The surface that the binder covered on its target, a CsbD family protein from Hyphomicrobiales, was built from helices and the loops adjoining them. Tryptophan, tyrosine and leucine side chains offered nonpolar surface, a short stretch of backbone offered hydrogen bonds, and glutamates and arginines supplied charges of both signs.

Target sequence: MDWNRVEGNWKQIKGKVKEQWGRLTDDDLDVIAGKRDQLEGKIQDRYGLEKDRVRTEIDEWYKRQGW

Starting binder, a nanobody of 126 residues: QVQLVESGGGLVQAGGSLRLSCAVSGRTSLVRFMGWFRQAPGKEREFVAGILWVIDETYVADSAKGRFTISRDNAKNSVYLQMDSLKPEDTALYYCAASRHFLDASQLKPSRFHYWGQGTQVTVSS

The two are predicted to dock like this:
């Protein structure tokens, strides 16, 4: 996993993030700014998921992107 | 990749009940949101009820609130629609649908669902 790709391309990628996690607001996406720990925190906040589950969801989503 | 098979449709009198089932098979780990849609003759396909798979959170269309209940059985990879107090207006072809996304209430339209069943007919006579 190369999260630097996500961070470096956040303007292009944030739409795919909101597509995957529909409860994330535009303000949430601005706070996240491509940082993995911020994305984890926002998903956890919006869905009430445990941290380990959120990390798994992000890993699986990243794999499906084919990057 | 994901196959959906509906069952439980049929003919029922107004005021009666039916329980629809949707069996999910294939790459079931892709599924994040399950929903039921319906389509009456001459009308567009409309959302009826749905469930966020992971957190067991449900959504029910206004036309079905208080009458329809969606539930899931993770062990069987199945989703159920309990339909009570049925009305002739509920007559439609009912479709099970699945999305790979954690859909929100504003995103519950057919274009957001990736996998569809063949549909099961529900007919409610007066």
């Amino acid at each position: 996993m190369d999260w630097n790709r996500v961070e470096g391309n956040w303007k292009q990628i944030k739409g795919k993030v909101k597509e995957q996690w529909g409860r994330l607001t535009d303000d949430d996406l601005d706070v996240i700014a491509g940082k993995r720990d911020q994305l984890e925190g926002k998903i956890q906040d919006r869905y009430g998921l445990e941290k380990d589950r959120v990390r798994t969801e992000i890993d699986e989503w990243y794999k499906r992107q084919g990057w | 990749q994901v196959q959906l098979v509906e069952s439980g449709g049929g003919l029922v009198q107004a005021g009666g009940s039916l329980r629809l089932s949707c069996a999910v098979s294939g790459r079931t780990s892709l599924v994040r949101f399950m929903g039921w849609f319906r389509q009456a003759p001459g009308k567009e396909r409309e959302f009826v009820a749905g469930i966020l798979w992971v957190i067991d959170e449900t959504y029910v269309a206004d036309s079905a609130k208080g009458r329809f209940t969606i539930s899931r059985d993770n062990a069987k990879n199945s989703v159920y629609l309990q339909m009570d107090s049925l009305k002739p207006e509920d007559t439609a072809l009912y479709y099970c649908a699945a999305s790979r996304h954690f859909l929100d209430a504003s995103q519950l339209k057919p274009s957001r669902f990736h996998y569809w069943g063949q549909g099961t007919q529900v007919t409610v006579s007066s």

Every structure and binding outcome described here was computed, and none was measured. Residues are numbered sequentially along each chain, not by an antibody scheme.

In the starting model, all three binding loops met the target. Binder R32, in CDR1, paired with target E57 and E60. In CDR2, binder L52, V54 and I55 rested against target Y47, R53 and L49, while the binder's own E57 and Y59 engaged target R23. CDR3 ran along target residues E19 to G22. Each trial added mutations to the best design so far, called the baseline, and was judged against it.

Trial 1 made the mutation R32K in CDR1, and predicted binding was enhanced. The arginine had formed salt bridges with target E57 and E60, but it also lay near the positive charges of target R53 and R64. Lysine kept the bridges, packed against target E57 and, in this model, avoided those close approaches. Its more compact charged group probably suited a site where acids and bases lay side by side. R32K entered the baseline.

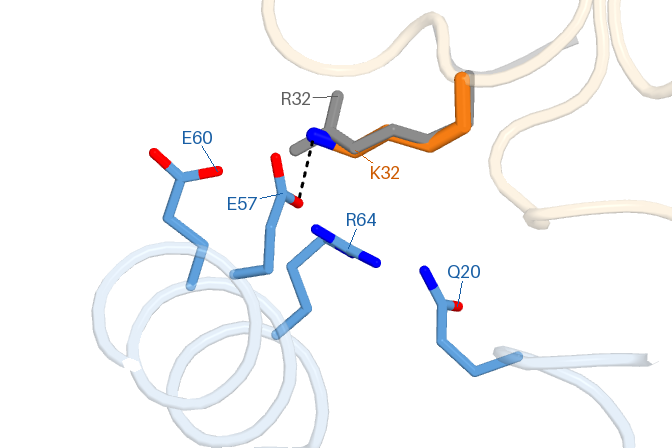
R32K beside target Q20, E57, E60 and R64, with the old side chain in gray, the new one in orange and the target's residues in blue. Throughout, dashed lines are the polar contacts of just the one model drawn; some don't hold up in repeat predictions, and the text doesn't count them.

Trial 2 set K32E against the baseline, and the prediction came out far worse. Lysine had paired with target E57 and E60, whereas the glutamate variant could not be placed reliably on the target. The likely cause was charge reversal, which would turn attraction to those acids into repulsion.

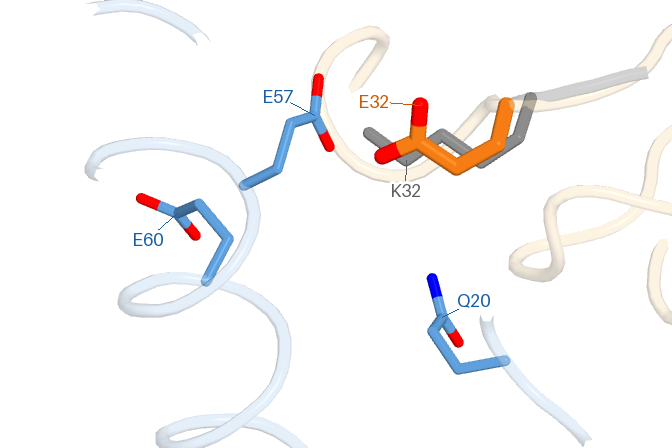
K32E with target Q20, E57 and E60.

In trial 3, the L52Y/V54L/D104Y variant fell far short of the baseline in predicted binding. Binder L52 had leaned on target Y47, V54 on target L49 and R53, and D104, in CDR3, on target G22. After the change, no dependable complex emerged. Each replacement was larger than the original, so crowding was a plausible cause, but no single mutation could be blamed.

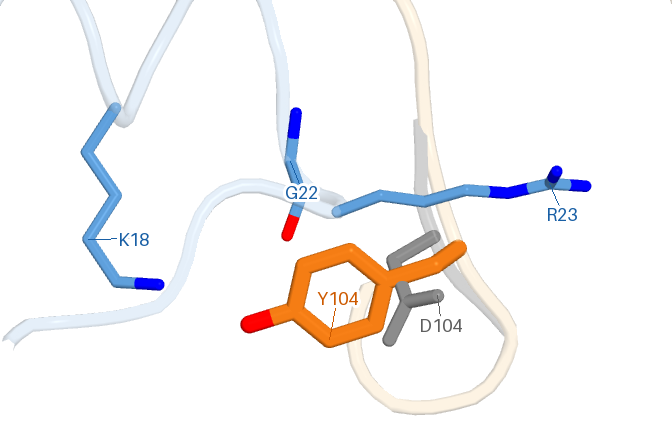
D104Y, laid onto the earlier design's pose, with target K18, G22 and R23.

For S29T in trial 4, the computed outcome was a wash. Serine at this CDR1 position only grazed target E60, and threonine did the same. An extra methyl group at the fringe of the interface apparently had little to act on, and the baseline kept serine.

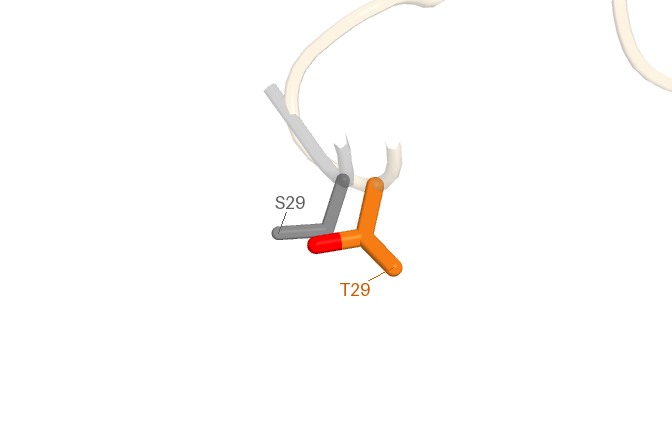
S29T, with no target residue near enough to be drawn.

In trial 5, F102D was predicted to make the binder far less sticky toward the target. This CDR3 phenylalanine had nestled against target W21, Y47 and E57, while its backbone hydrogen-bonded to target Y47 and to the backbone of target Q20 and G22. With aspartate, the model found no convincing arrangement. A short, charged side chain is costly to strip of water, and here it would presumably have covered the aromatic rings poorly while approaching an acid.

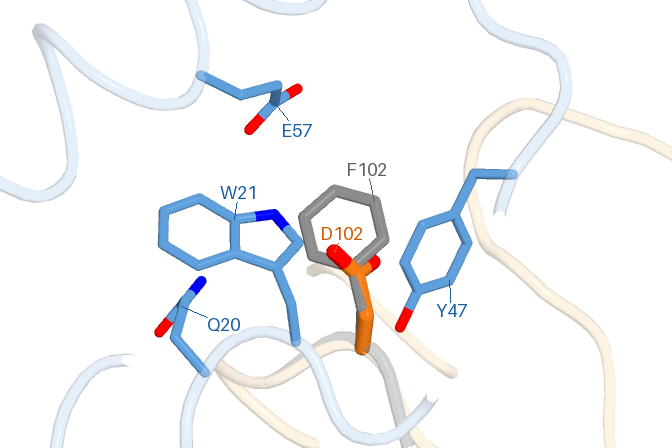
F102D, superimposed on the earlier design's pose, with target Q20, W21, Y47 and E57.

Trial 6 introduced Y59M in CDR2, and predicted binding was preserved. Tyrosine had hydrogen-bonded to target R23, whereas methionine made no lasting contact. That bond therefore seemed to contribute little, as often happens when water can satisfy the same groups. With no gain, the mutation was not kept.

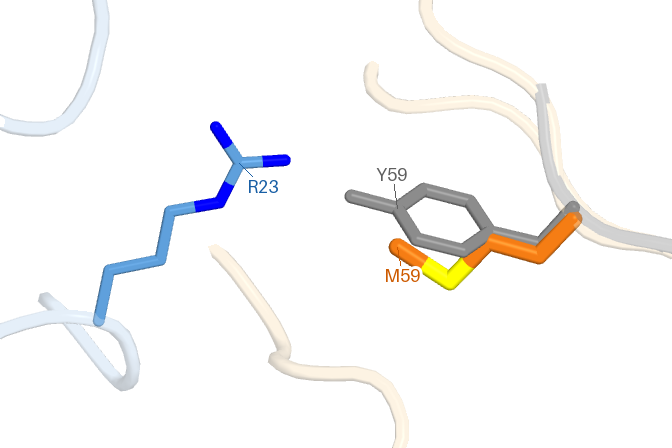
Y59M with target R23.

Trial 7 compared F102P with the baseline, and modelled binding was far worse. The variant had no trustworthy placement on the target. Proline lacks an amide hydrogen and restricts the backbone, so it may have disrupted the pairing with target Q20 and G22, besides giving up the ring's packing against target W21 and Y47.

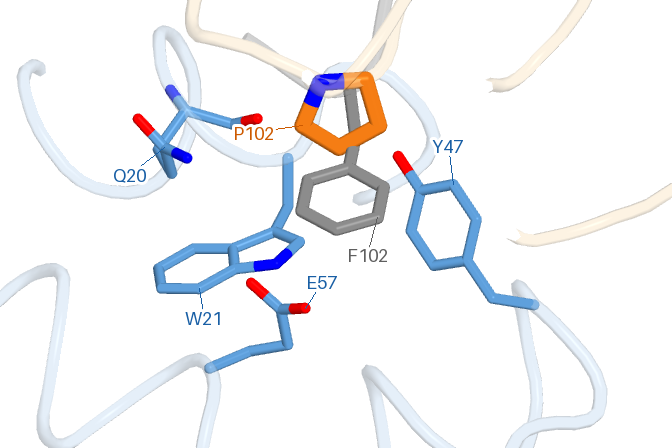
F102P, laid onto the earlier design's pose, with target Q20, W21, Y47 and E57.

In trial 8, the R100H variant paralleled the baseline in predicted binding. This CDR3 residue hydrogen-bonded to target Q20 through its backbone, and histidine did so just as arginine had. A main-chain contact can survive a change of side chain, which probably explained the tolerance. Arginine stayed in the baseline.

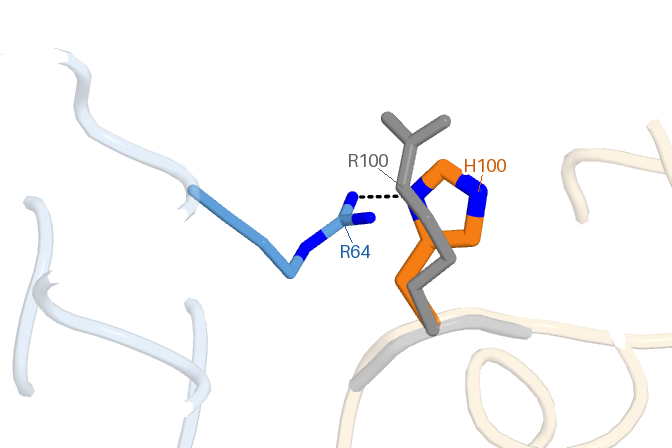
R100H with target R64.

The predicted outcome for L30Y/L52D/Y59D in trial 9 was a loss. In CDR1, position 30 merely traded a glancing contact with target R64 for one with target E60. In CDR2, neither aspartate held on to the target, so the packing against target Y47 and the hydrogen bond to target R23 disappeared. Since that bond had been dispensable in trial 6, suspicion fell on the loss of the nonpolar L52, although this mutation was never tested alone.

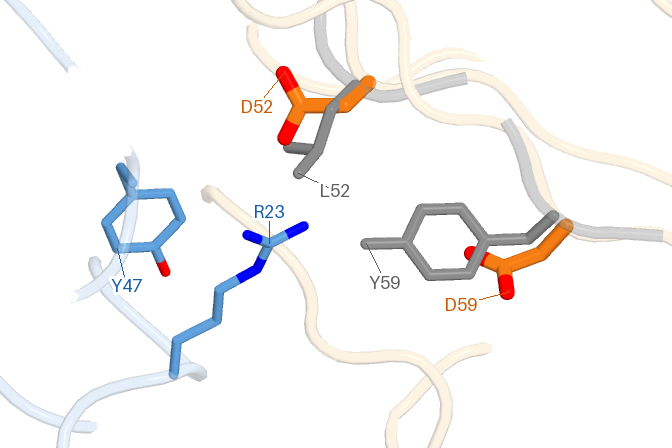
L52D and Y59D with target R23 and Y47.

In trial 10, L30S/H101R/Q107T left the modelled binder less sticky. Binder L30 had brushed target R64, and Q107, in CDR3, had brushed target K18 and G22; their replacements made no consistent contact. Arginine at 101 kept the histidine's packing against target E19 and Q20 and added a salt bridge to E19, while binder R100 gained packing against target R64. These contacts did not readily explain the decline, a reminder that a new salt bridge need not mean a better design.

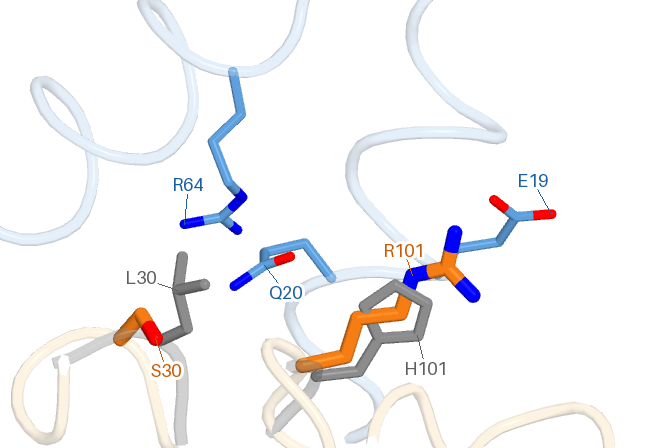
H101R and L30S with target E19, Q20 and R64.

Trial 11 combined L30I/I55V/Y59S, and computed binding was maintained. The light touch of position 30 shifted from target R64 to E60, valine at 55 packed against target L49 as isoleucine had, and serine at 59 let go of target R23. The result suggested that a smaller nonpolar residue sufficed at 55 and, again, that the tyrosine's hydrogen bond was optional. The baseline was unchanged.

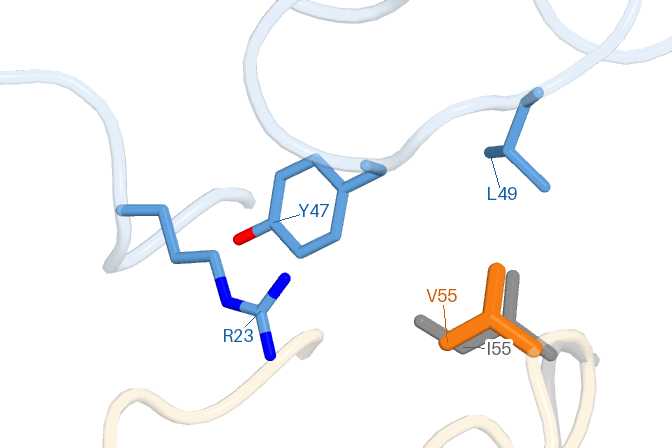
I55V with target R23, Y47 and L49.

Trial 12 weighed L52V/H101K/F102W against the baseline, and the prediction was far worse. Binder L52 had lain against target Y47, H101 against target E19 and Q20, and F102 against target W21, Y47 and E57. The variant gave no reliable bound structure. Tryptophan may have been too bulky, or valine too short, but their effects could not be separated from each other or from that of the lysine.

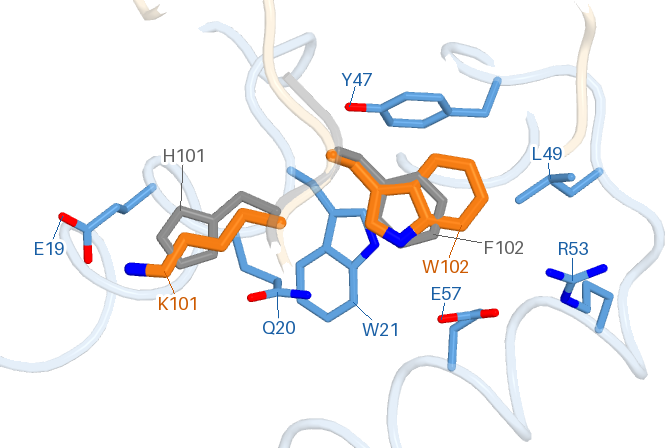
F102W and H101K, overlaid on the earlier design's pose, with target E19, Q20, W21, Y47, L49, R53 and E57.

In trial 13, the F102M variant outperformed the baseline in predicted binding. Methionine retained the backbone hydrogen bonds with target Q20, G22 and Y47 and the packing against W21 and Y47. It no longer pressed on target E57, and nearby binder D104 gained a contact with target R23. An aromatic ring was thus not required. A flexible nonpolar chain perhaps fitted the target's rings more comfortably without crowding the acid. F102M joined R32K in the baseline.

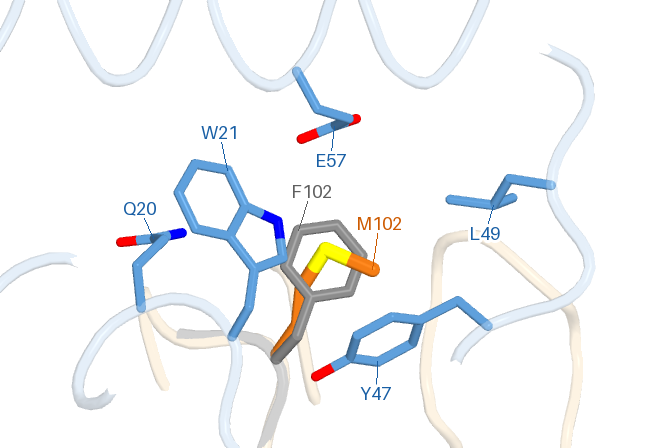
F102M with target Q20, W21, Y47, L49 and E57.

For V54T/R100Q/M102N in trial 14, the computed outcome was a loss. Threonine at 54 only skimmed target L49 and R53, where valine had packed, and glutamine at 100 kept the backbone bond to target Q20. Asparagine at 102 preserved the methionine's contacts and even added a hydrogen bond to the backbone of target Q20. Placing polar groups against nonpolar surface, at 54, 102 or both, probably cost more than that bond returned.

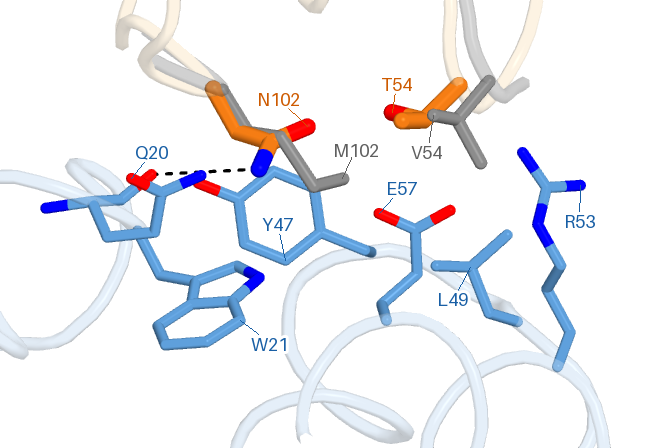
M102N and V54T with target Q20, W21, Y47, L49, R53 and E57.

In trial 15, L30I/W53L/V54A rendered the binder stickier in the prediction. Position 30 still only grazed target R64, and position 53, in CDR2, had no stable target contact before or after. Alanine at 54 stayed against target L49 but no longer reached target R53. No new contact accounted for the gain. Smaller side chains may have let CDR2 settle more easily, but the credit belonged to the set, and all three mutations were carried forward.

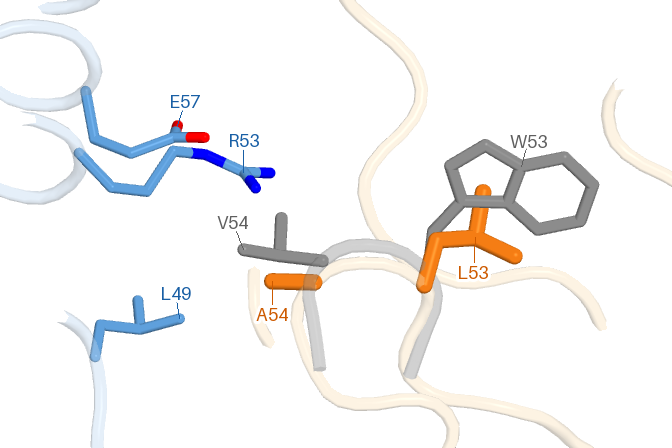
V54A and W53L with target L49, R53 and E57.

Trial 16 made K32E/L52M/E57N, and predicted binding was greatly diminished. In the baseline, binder K32 had bridged to target E57 and E60, L52 had rested on target Y47, and binder E57 had paired with target R23. The variant could not be positioned with any confidence. K32E alone had been very damaging in trial 2 and could have sufficed here, so little could be concluded about the other mutations.

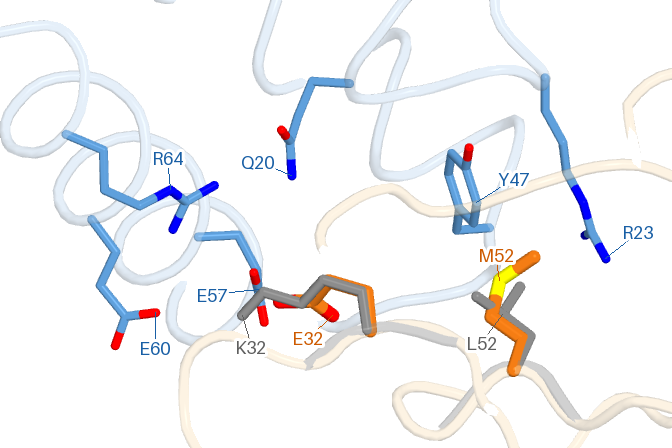
K32E and L52M, laid onto the earlier design's pose, with target Q20, R23, Y47, E57, E60 and R64.

The best design overall came from trial 15 and carried L30I/R32K/W53L/V54A/F102M. Its predicted binding was far better than that of the starting nanobody, and its interface was modelled with confidence.

Final sequence: QVQLVESGGGLVQAGGSLRLSCAVSGRTSIVKFMGWFRQAPGKEREFVAGILLAIDETYVADSAKGRFTISRDNAKNSVYLQMDSLKPEDTALYYCAASRHMLDASQLKPSRFHYWGQGTQVTVSS

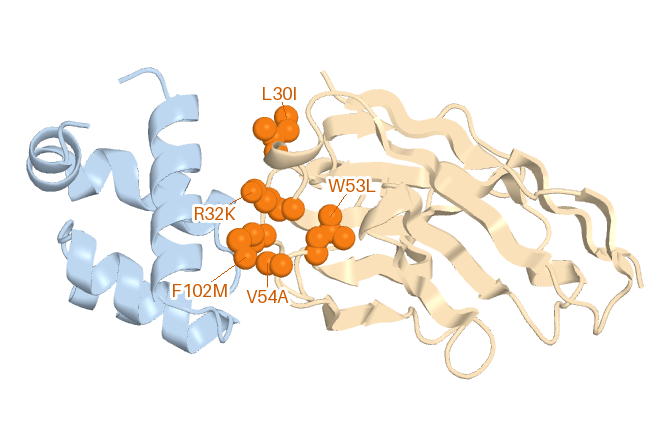
The whole final complex, with the target in pale blue, the binder in pale orange and the side chains that differ from the start as orange spheres.

Taken together, the predictions favored a binder anchored at position 102, with its backbone paired to target Q20 and G22 and a nonpolar side chain against target W21 and Y47. Methionine served best among those tried, ahead of phenylalanine. They also favored a positive charge at binder position 32, facing target E57 and E60, with lysine preferred to arginine, although the lysine too lay near target R64 in the final model.

Around these anchors, the favored CDR2 was modestly sized and nonpolar, with leucine at 52 against target Y47, and alanine at 54 and isoleucine at 55 against target L49. Binder E57 paired with target R23, and binder H101, D104 and R112 lined the target from E19 to G22, though their separate contributions were not established. Binder positions 29, 59 and 100 tolerated the single mutations tried. The predictions argued against an acid at 32 and against aspartate or proline at 102. Less certainly, because the evidence came from combined mutations, they also disfavored polar or bulkier side chains at 52, 54 and 102.